User: Which surface of this aegerolysin-type hemolysin from Ophiocordycipitaceae does the nanobody cover?

Target: MAYAQWIILLIANALPNRDIKVQNARADWGKFWKGNNRDNEMASWEVNQIVAGPGTTQGVKSCGRSDSASGTAGSLDLYDGDTRISHIWWNCPWGSKTNEFSALVDDSVRSLYHIDVSEHSLDAGSIGTVVVTIRNATGPSC

Starting nanobody: QVQLVESGGGLVQAEGSLRLSCLVSGDVSDGYTMGWYRQAPGKQREFVARIEPDGFIAYADSVRGRFTISKDNSKKTLYLQMGSLQPEDTAVYYCRLIGEHDYWGQGTQVTVSS

Co-folded model of the target and the binder:
Amino acid sequence: MAYAQWIILLIANALPNRDIKVQNARADWGKFWKGNNRDNEMASWEVNQIVAGPGTTQGVKSCGRSDSASGTAGSLDLYDGDTRISHIWWNCPWGSKTNEFSALVDDSVRSLYHIDVSEHSLDAGSIGTVVVTIRNATGPSC
Amino acid sequence: QVQLVESGGGLVQAEGSLRLSCLVSGDVSDGYTMGWYRQAPGKQREFVARIEPDGFIAYADSVRGRFTISKDNSKKTLYLQMGSLQPEDTAVYYCRLIGEHDYWGQGTQVTVSS
């Protein structure tokens, strides 16, 4: 029952020849975690080392803290080289039914990238697993 | 212990401007996101704008370019400058602190007449 407030963000890189890098990760409330144990805290600088190569998926995981009444809220940026594609933000508050998630493509590059976001919970418990798929806006398939 | 009090709402003509204020009282850590939400009659409450703890600002698409969120830390006040107002901006506007706990103000009515 520990860590009832959580998100697993799966960054699915559908760019054919470009890495997607995580930068500027921030856990405003709660923490990041790694591996299979939510007690295994991951520092923001470690999250900022995550790179999703072309055609791969990488996970960023966050939860509340077991020793306080906190949920998880935070953000990270997705980069293609020096270009920020998106600022991803989440809010999974403790004791609240209202969750929020945002993964919009930056206005300046909306003609270059498209982001698909899987279904997730905005009103009950944890946000759950959210798949964020990044692809070229002008790609010929899909 | 934390209280949010909105002010500055009222009746305004289309294309007019209005500035909302939200006074924050109590001890609030610097990890909170501050935001504005609105609810039109018969609709769900919707996001309008937020300032994240590191200063990142986000707007709903419907208000981008017309509304400006800002804060004054010395006055513990969050602002929403609303310009180019249209009748569809008519709603109750709520101030919100987002973090370990979720705090809402009681709201201020904004009515835009054509």

Expert: It covers a face of strands bearing the target's aromatic Trp29, His87 and Trp89 and charged Arg26, Asp28 and Glu100. Numbering is sequential along each chain. All structures and outcomes here come from prediction, with no lab measurement behind them.

User: Taking the starting nanobody as the template, what does Pro53Asp + Asp102Ser do?

Expert: It comes out far behind in the prediction, with no reliable pose. Pro53 in CDR2 rests against target Asp28, which might repel an aspartate, while Asp102 in CDR3 has no steady contact. Either mutation could be responsible.

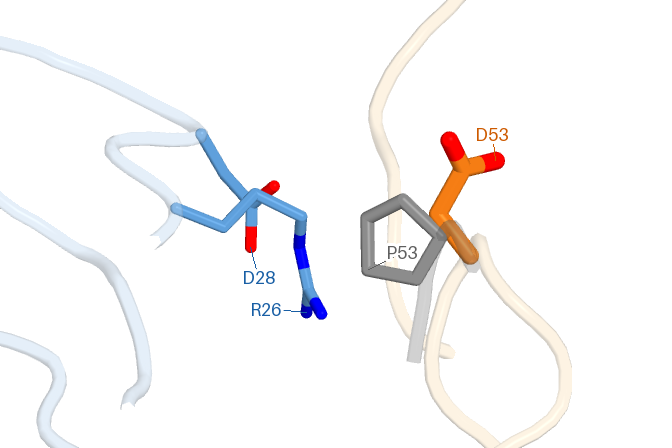
Pro53Asp near target Arg26 and Asp28, with the old side chain gray, the new one orange and target residues blue. In every panel, a dashed line is a polar contact in that particular model; the text counts only contacts that most of the models share.

User: What about Gly31Asn + Glu52Ser?

Expert: Predicted binding is greatly reduced, and the placement becomes uncertain. In the template, CDR1's Gly31 makes a backbone hydrogen bond to target Trp29. CDR2's Glu52 forms a salt bridge with target Arg26, hydrogen-bonds to His87 and lies against His87 and Trp89.

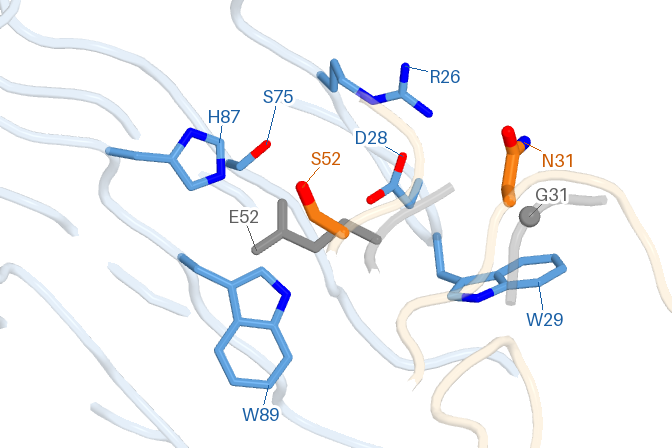
Gly31Asn + Glu52Ser among target Arg26, Trp29, His87 and Trp89.

User: And Glu52Ser alone?

Expert: This also falls far behind, with no dependable predicted pose, so it suffices for a loss in this template. Serine is short and uncharged, and probably cannot bridge target Arg26 and His87.

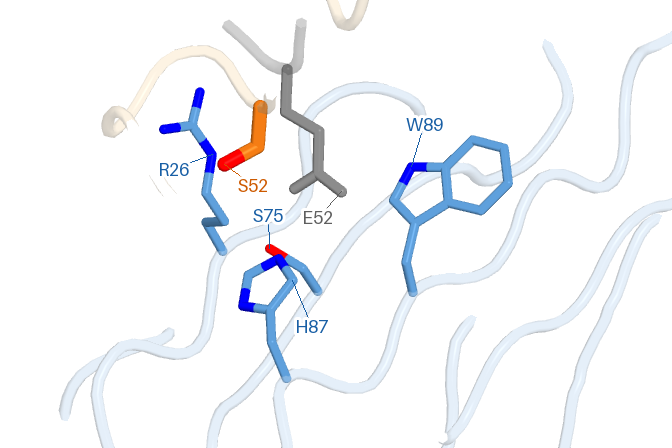
Glu52Ser beside target Arg26, His87 and Trp89.

User: How does Phe56Pro fare?

Expert: Predicted binding drops sharply, leaving no trustworthy pose. Phe56 in CDR2 leans on target His87; proline removes that aromatic ring and may distort the backbone.

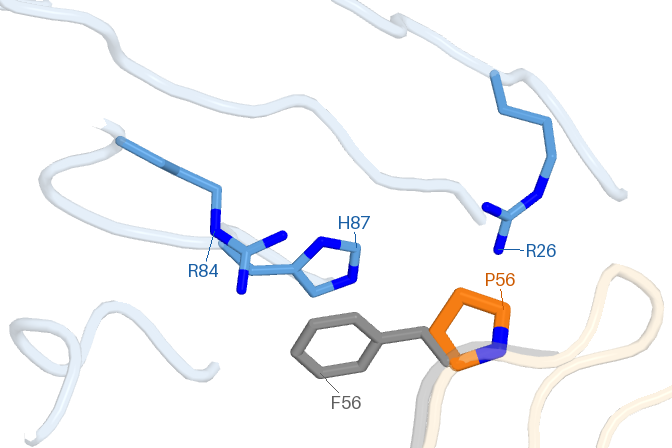
Phe56Pro, laid onto the template's pose, near target Arg26, Arg84 and His87.

User: What happens with Arg96Tyr + Gly99Val in CDR3?

Expert: The pair lands far behind, with no convincing predicted complex. Tyrosine cannot keep Arg96's salt bridge to target Glu100, and valine may crowd the spot where Gly99 grazes target Trp29. Their effects cannot be separated.

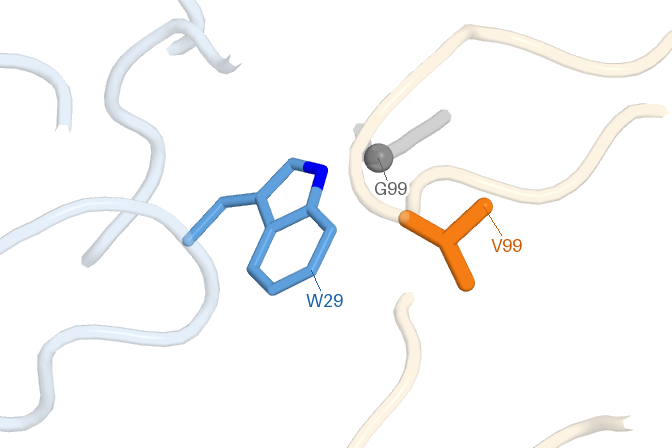
Gly99Val beside target Trp29.

User: And Gly31Asn + Pro53Ser?

Expert: It comes out ahead in the prediction and becomes the template. Asn31 gives up the backbone bond and only brushes target Asp28 and Trp29. Ser53 hydrogen-bonds to target Arg26 and Asp28, which proline's side chain cannot do, and Phe56 gains contact with target Arg84. These additions may explain the gain, though neither mutation is isolated.

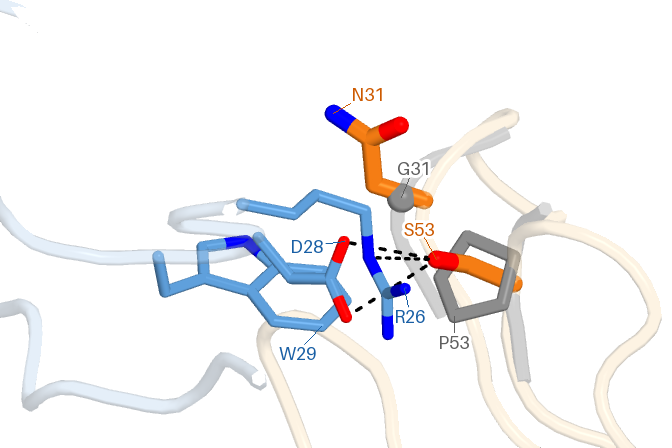
Gly31Asn + Pro53Ser near target Arg26, Asp28 and Trp29.

User: What does Tyr59Phe do?

Expert: Predicted binding is essentially unchanged, so Tyr59 stays. This CDR2 residue only skims target Leu104, and phenylalanine makes no lasting contact, suggesting the hydroxyl matters little.

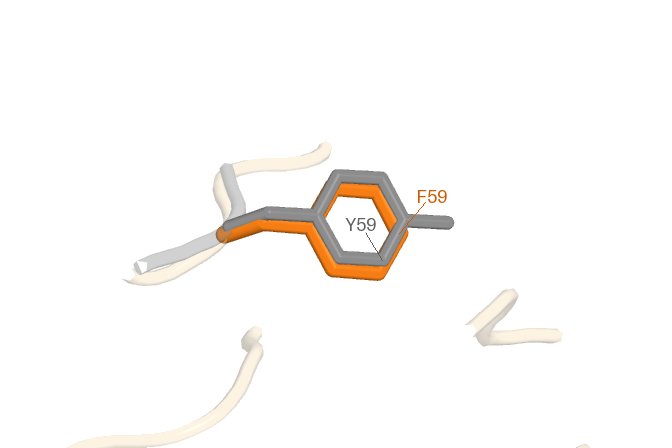
Tyr59Phe, with no target residue close enough to draw.

User: How about Asp102Lys?

Expert: It comes out behind in the prediction. Asp102 lightly touches target Lys97, whereas lysine finds no steady partner, and framework Tyr37 stops packing against target Glu100. A positive charge near Lys97 is plausibly unwelcome.

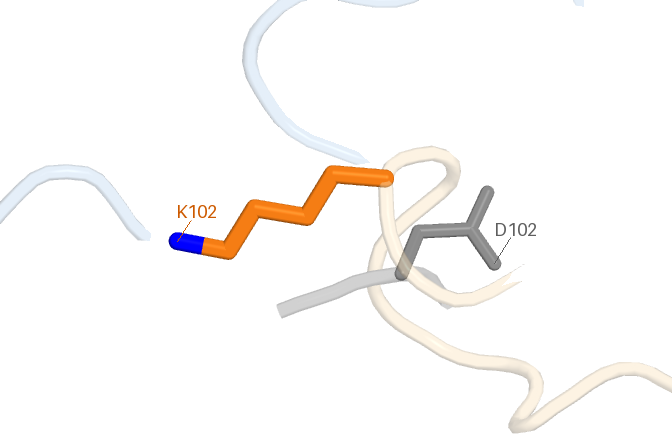
Asp102Lys, with the old binder laid onto the new pose and no target residue close enough to draw.

User: And Ile98Ser?

Expert: Predicted binding is reduced. This CDR3 position trades packing on target Trp89 for a hydrogen bond to Asn91. Nanobody Tyr32, Thr33 and Asp102 pick up contacts, while Phe56 loses target Arg84. The additions apparently cannot replace a hydrophobic side chain on this aromatic surface.

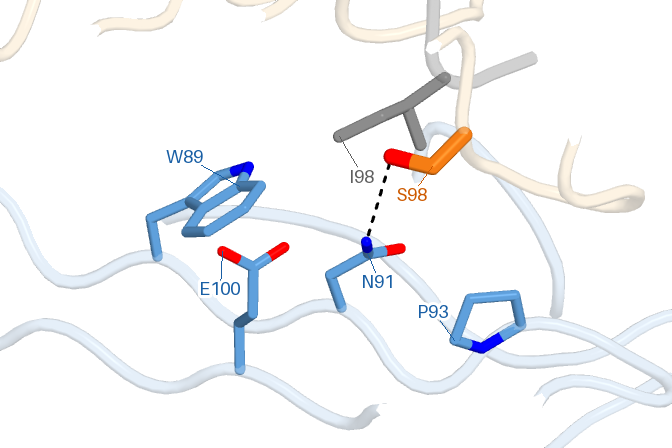
Ile98Ser near target Trp89 and Asn91.

User: What comes of Arg50Asp?

Expert: It trails far behind, with no credible predicted pose. Arg50 in CDR2 lies against target Trp89. A long, positive side chain suits an aromatic ring, and a short acid probably cannot stand in.

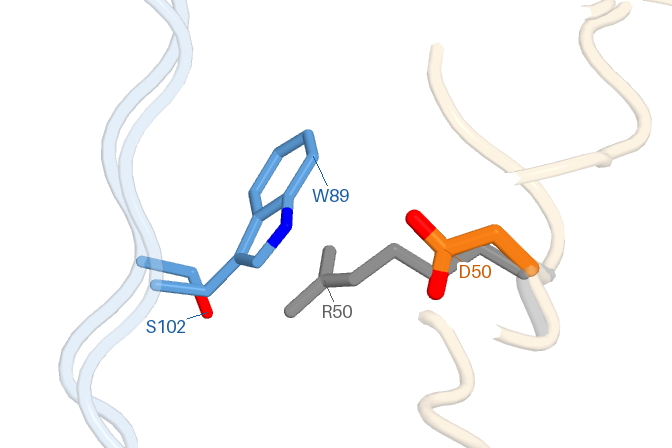
Arg50Asp, laid onto the template's pose, near target Trp89 and Ser102.

User: What about His101Gly?

Expert: Predicted binding is improved, making this the new template. His101 in CDR3 has no steady contact, and glycine merely grazes target Trp29. However, neighbouring Asp102 now meets target Pro93 and Lys97, with a backbone hydrogen bond to the latter, while framework Asp61 and Arg64 lose their salt bridges to target Arg110 and Asp107. Glycine may let the loop settle closer.

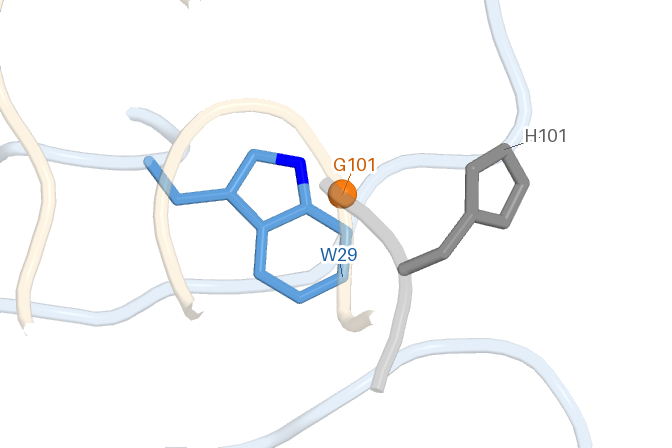
His101Gly beside target Trp29.

User: What does Glu52Ser do in this template?

Expert: This time it comes out level in the prediction, and Glu52 is kept. Serine loses target His87 and Trp89 and just brushes Arg26; Ser53 and Asp102 also shed contacts. But nanobody Tyr32 gains backbone hydrogen bonds to target Arg26 and Asp28, and Thr33 bonds to Asp28. CDR1 seems to compensate, so a mutation's cost can depend on its background.

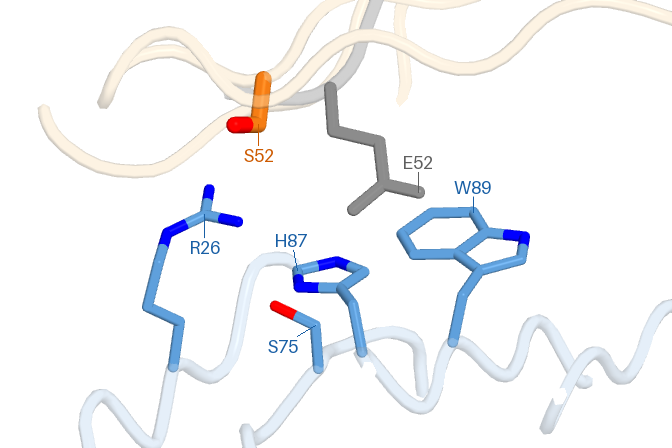
Glu52Ser near target Arg26, His87 and Trp89.

User: And Arg50Ile + Ile98Leu?

Expert: Predicted binding is much reduced, with no settled pose. Both original residues touch target Trp89, and Ile98 also meets Asn91. Shape may matter beyond hydrophobicity here, but neither mutation can be singled out.

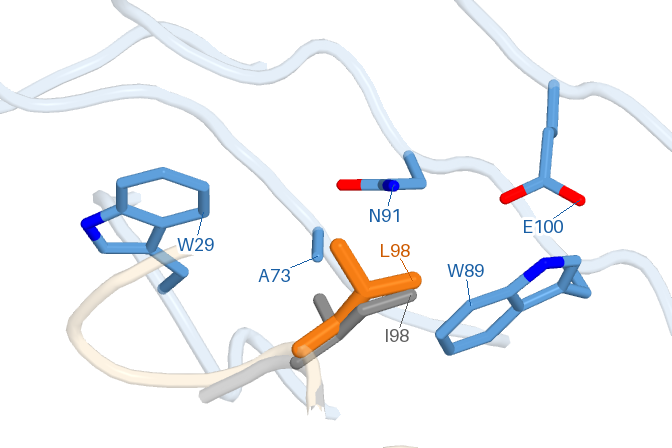
Ile98Leu, laid onto the template's pose, near target Trp29, Trp89 and Asn91.

User: How does Arg96Asn fare?

Expert: It falls behind in the prediction. The short, neutral asparagine loses the salt bridge to target Glu100, the likely cause. Nanobody Ile98 shifts from target Asn91 to Trp29, and Asp102 loses contacts, despite new hydrogen bonds elsewhere to target Asp28.

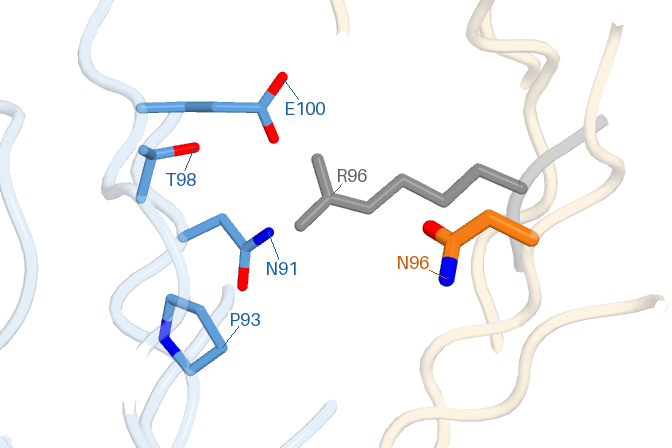
Arg96Asn near target Asn91, Pro93 and Glu100.

User: What about Gly55Asp?

Expert: The prediction puts it ahead, and it becomes the template. Neither residue at this CDR2 position steadily touches the target, so the effect looks indirect. Asn31 gains target Arg26 and the Ala27 backbone, and Tyr32 gains a backbone bond to Asp28, while Ser53 loses both hydrogen bonds and Ile98 leaves Trp89. This exchange does not clearly explain the gain.

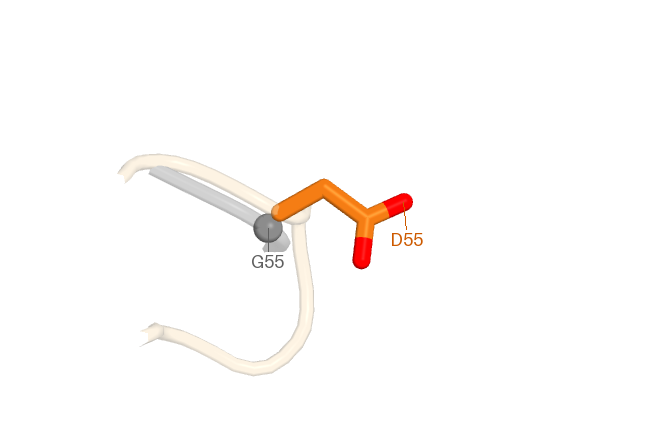
Gly55Asp, with no target residue close enough to draw.

User: And Asp102Arg?

Expert: It comes out far behind in the prediction, and the pose shifts. In this template Asp102 lies against target Trp29 and forms a salt bridge with Lys97. Arginine instead meets target Pro93 and Ser96; Ser53 regains its bonds, but the new CDR1 contacts vanish. As with lysine, repulsion from Lys97 is a plausible cause.

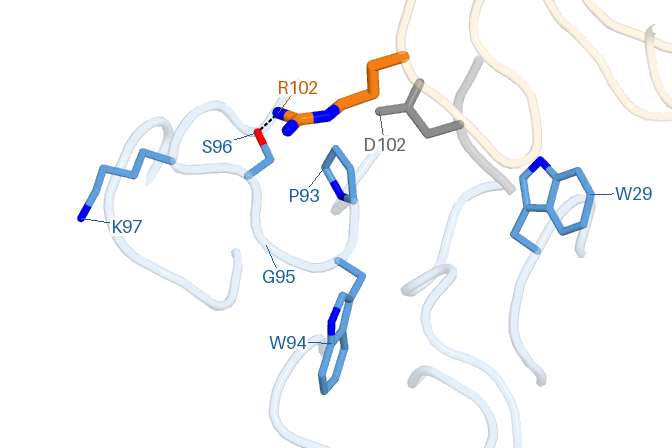
Asp102Arg near target Trp29, Pro93, Ser96 and Lys97.

User: What does Phe56Tyr do?

Expert: Predicted binding holds steady, and Phe56 stays. Both rings sit against target Arg84 and His87, so the hydroxyl appears to add little.

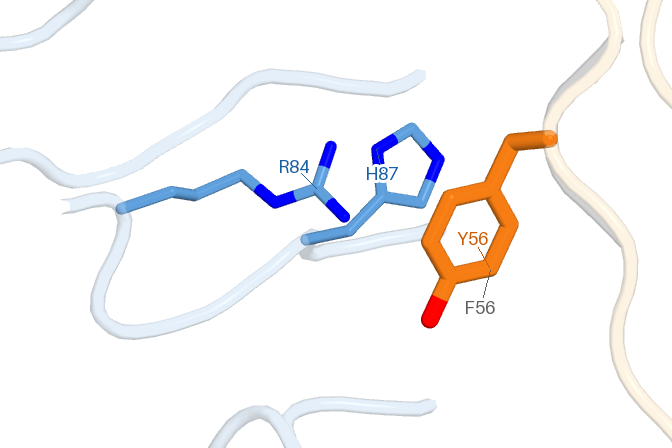
Phe56Tyr beside target Arg84 and His87.

User: Which design is best overall?

Expert: The one carrying Gly31Asn + Pro53Ser + Gly55Asp + His101Gly. It comes out far ahead of the start in the prediction, with a confidently modelled interface.

Final nanobody: QVQLVESGGGLVQAEGSLRLSCLVSGDVSDNYTMGWYRQAPGKQREFVARIESDDFIAYADSVRGRFTISKDNSKKTLYLQMGSLQPEDTAVYYCRLIGEGDYWGQGTQVTVSS

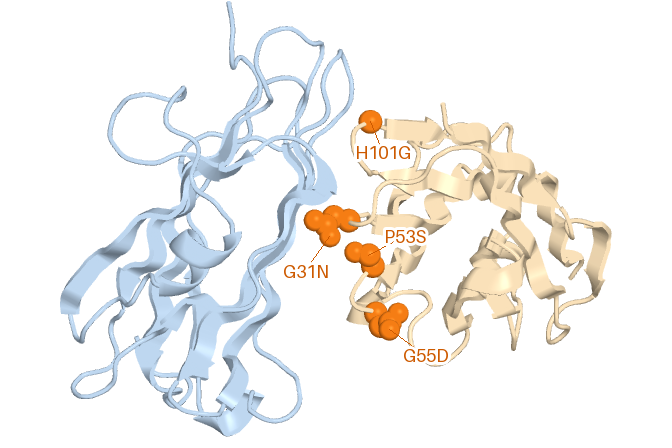
The final complex, with the target pale blue, the nanobody pale orange and side chains that differ from the start as orange spheres.

User: So what does this target want from a binder?

Expert: The predictions favor complementary charges around an aromatic centre. Nanobody Arg96 pairs with target Glu100, which Tyr37 also hydrogen-bonds. Asp102 pairs with target Lys97, and Glu52 and Asp54 with target Arg26, although Glu52 is dispensable in one later template.

For packing, they favor the long Arg50 on target Trp89, hydrophobic Ile98 against target Trp29 and Asn91, and phenylalanine or tyrosine at 56 against target Arg84 and His87. Nanobody Asn31, Tyr32 and Thr33 supply hydrogen bonds along target Ala27 and Asp28, while Gly101 and Asp55 seem to help indirectly.

On the nanobody, the predictions argue against a positive charge at 102, an acid at 50, proline at 56, and small polar replacements at 96 or 98.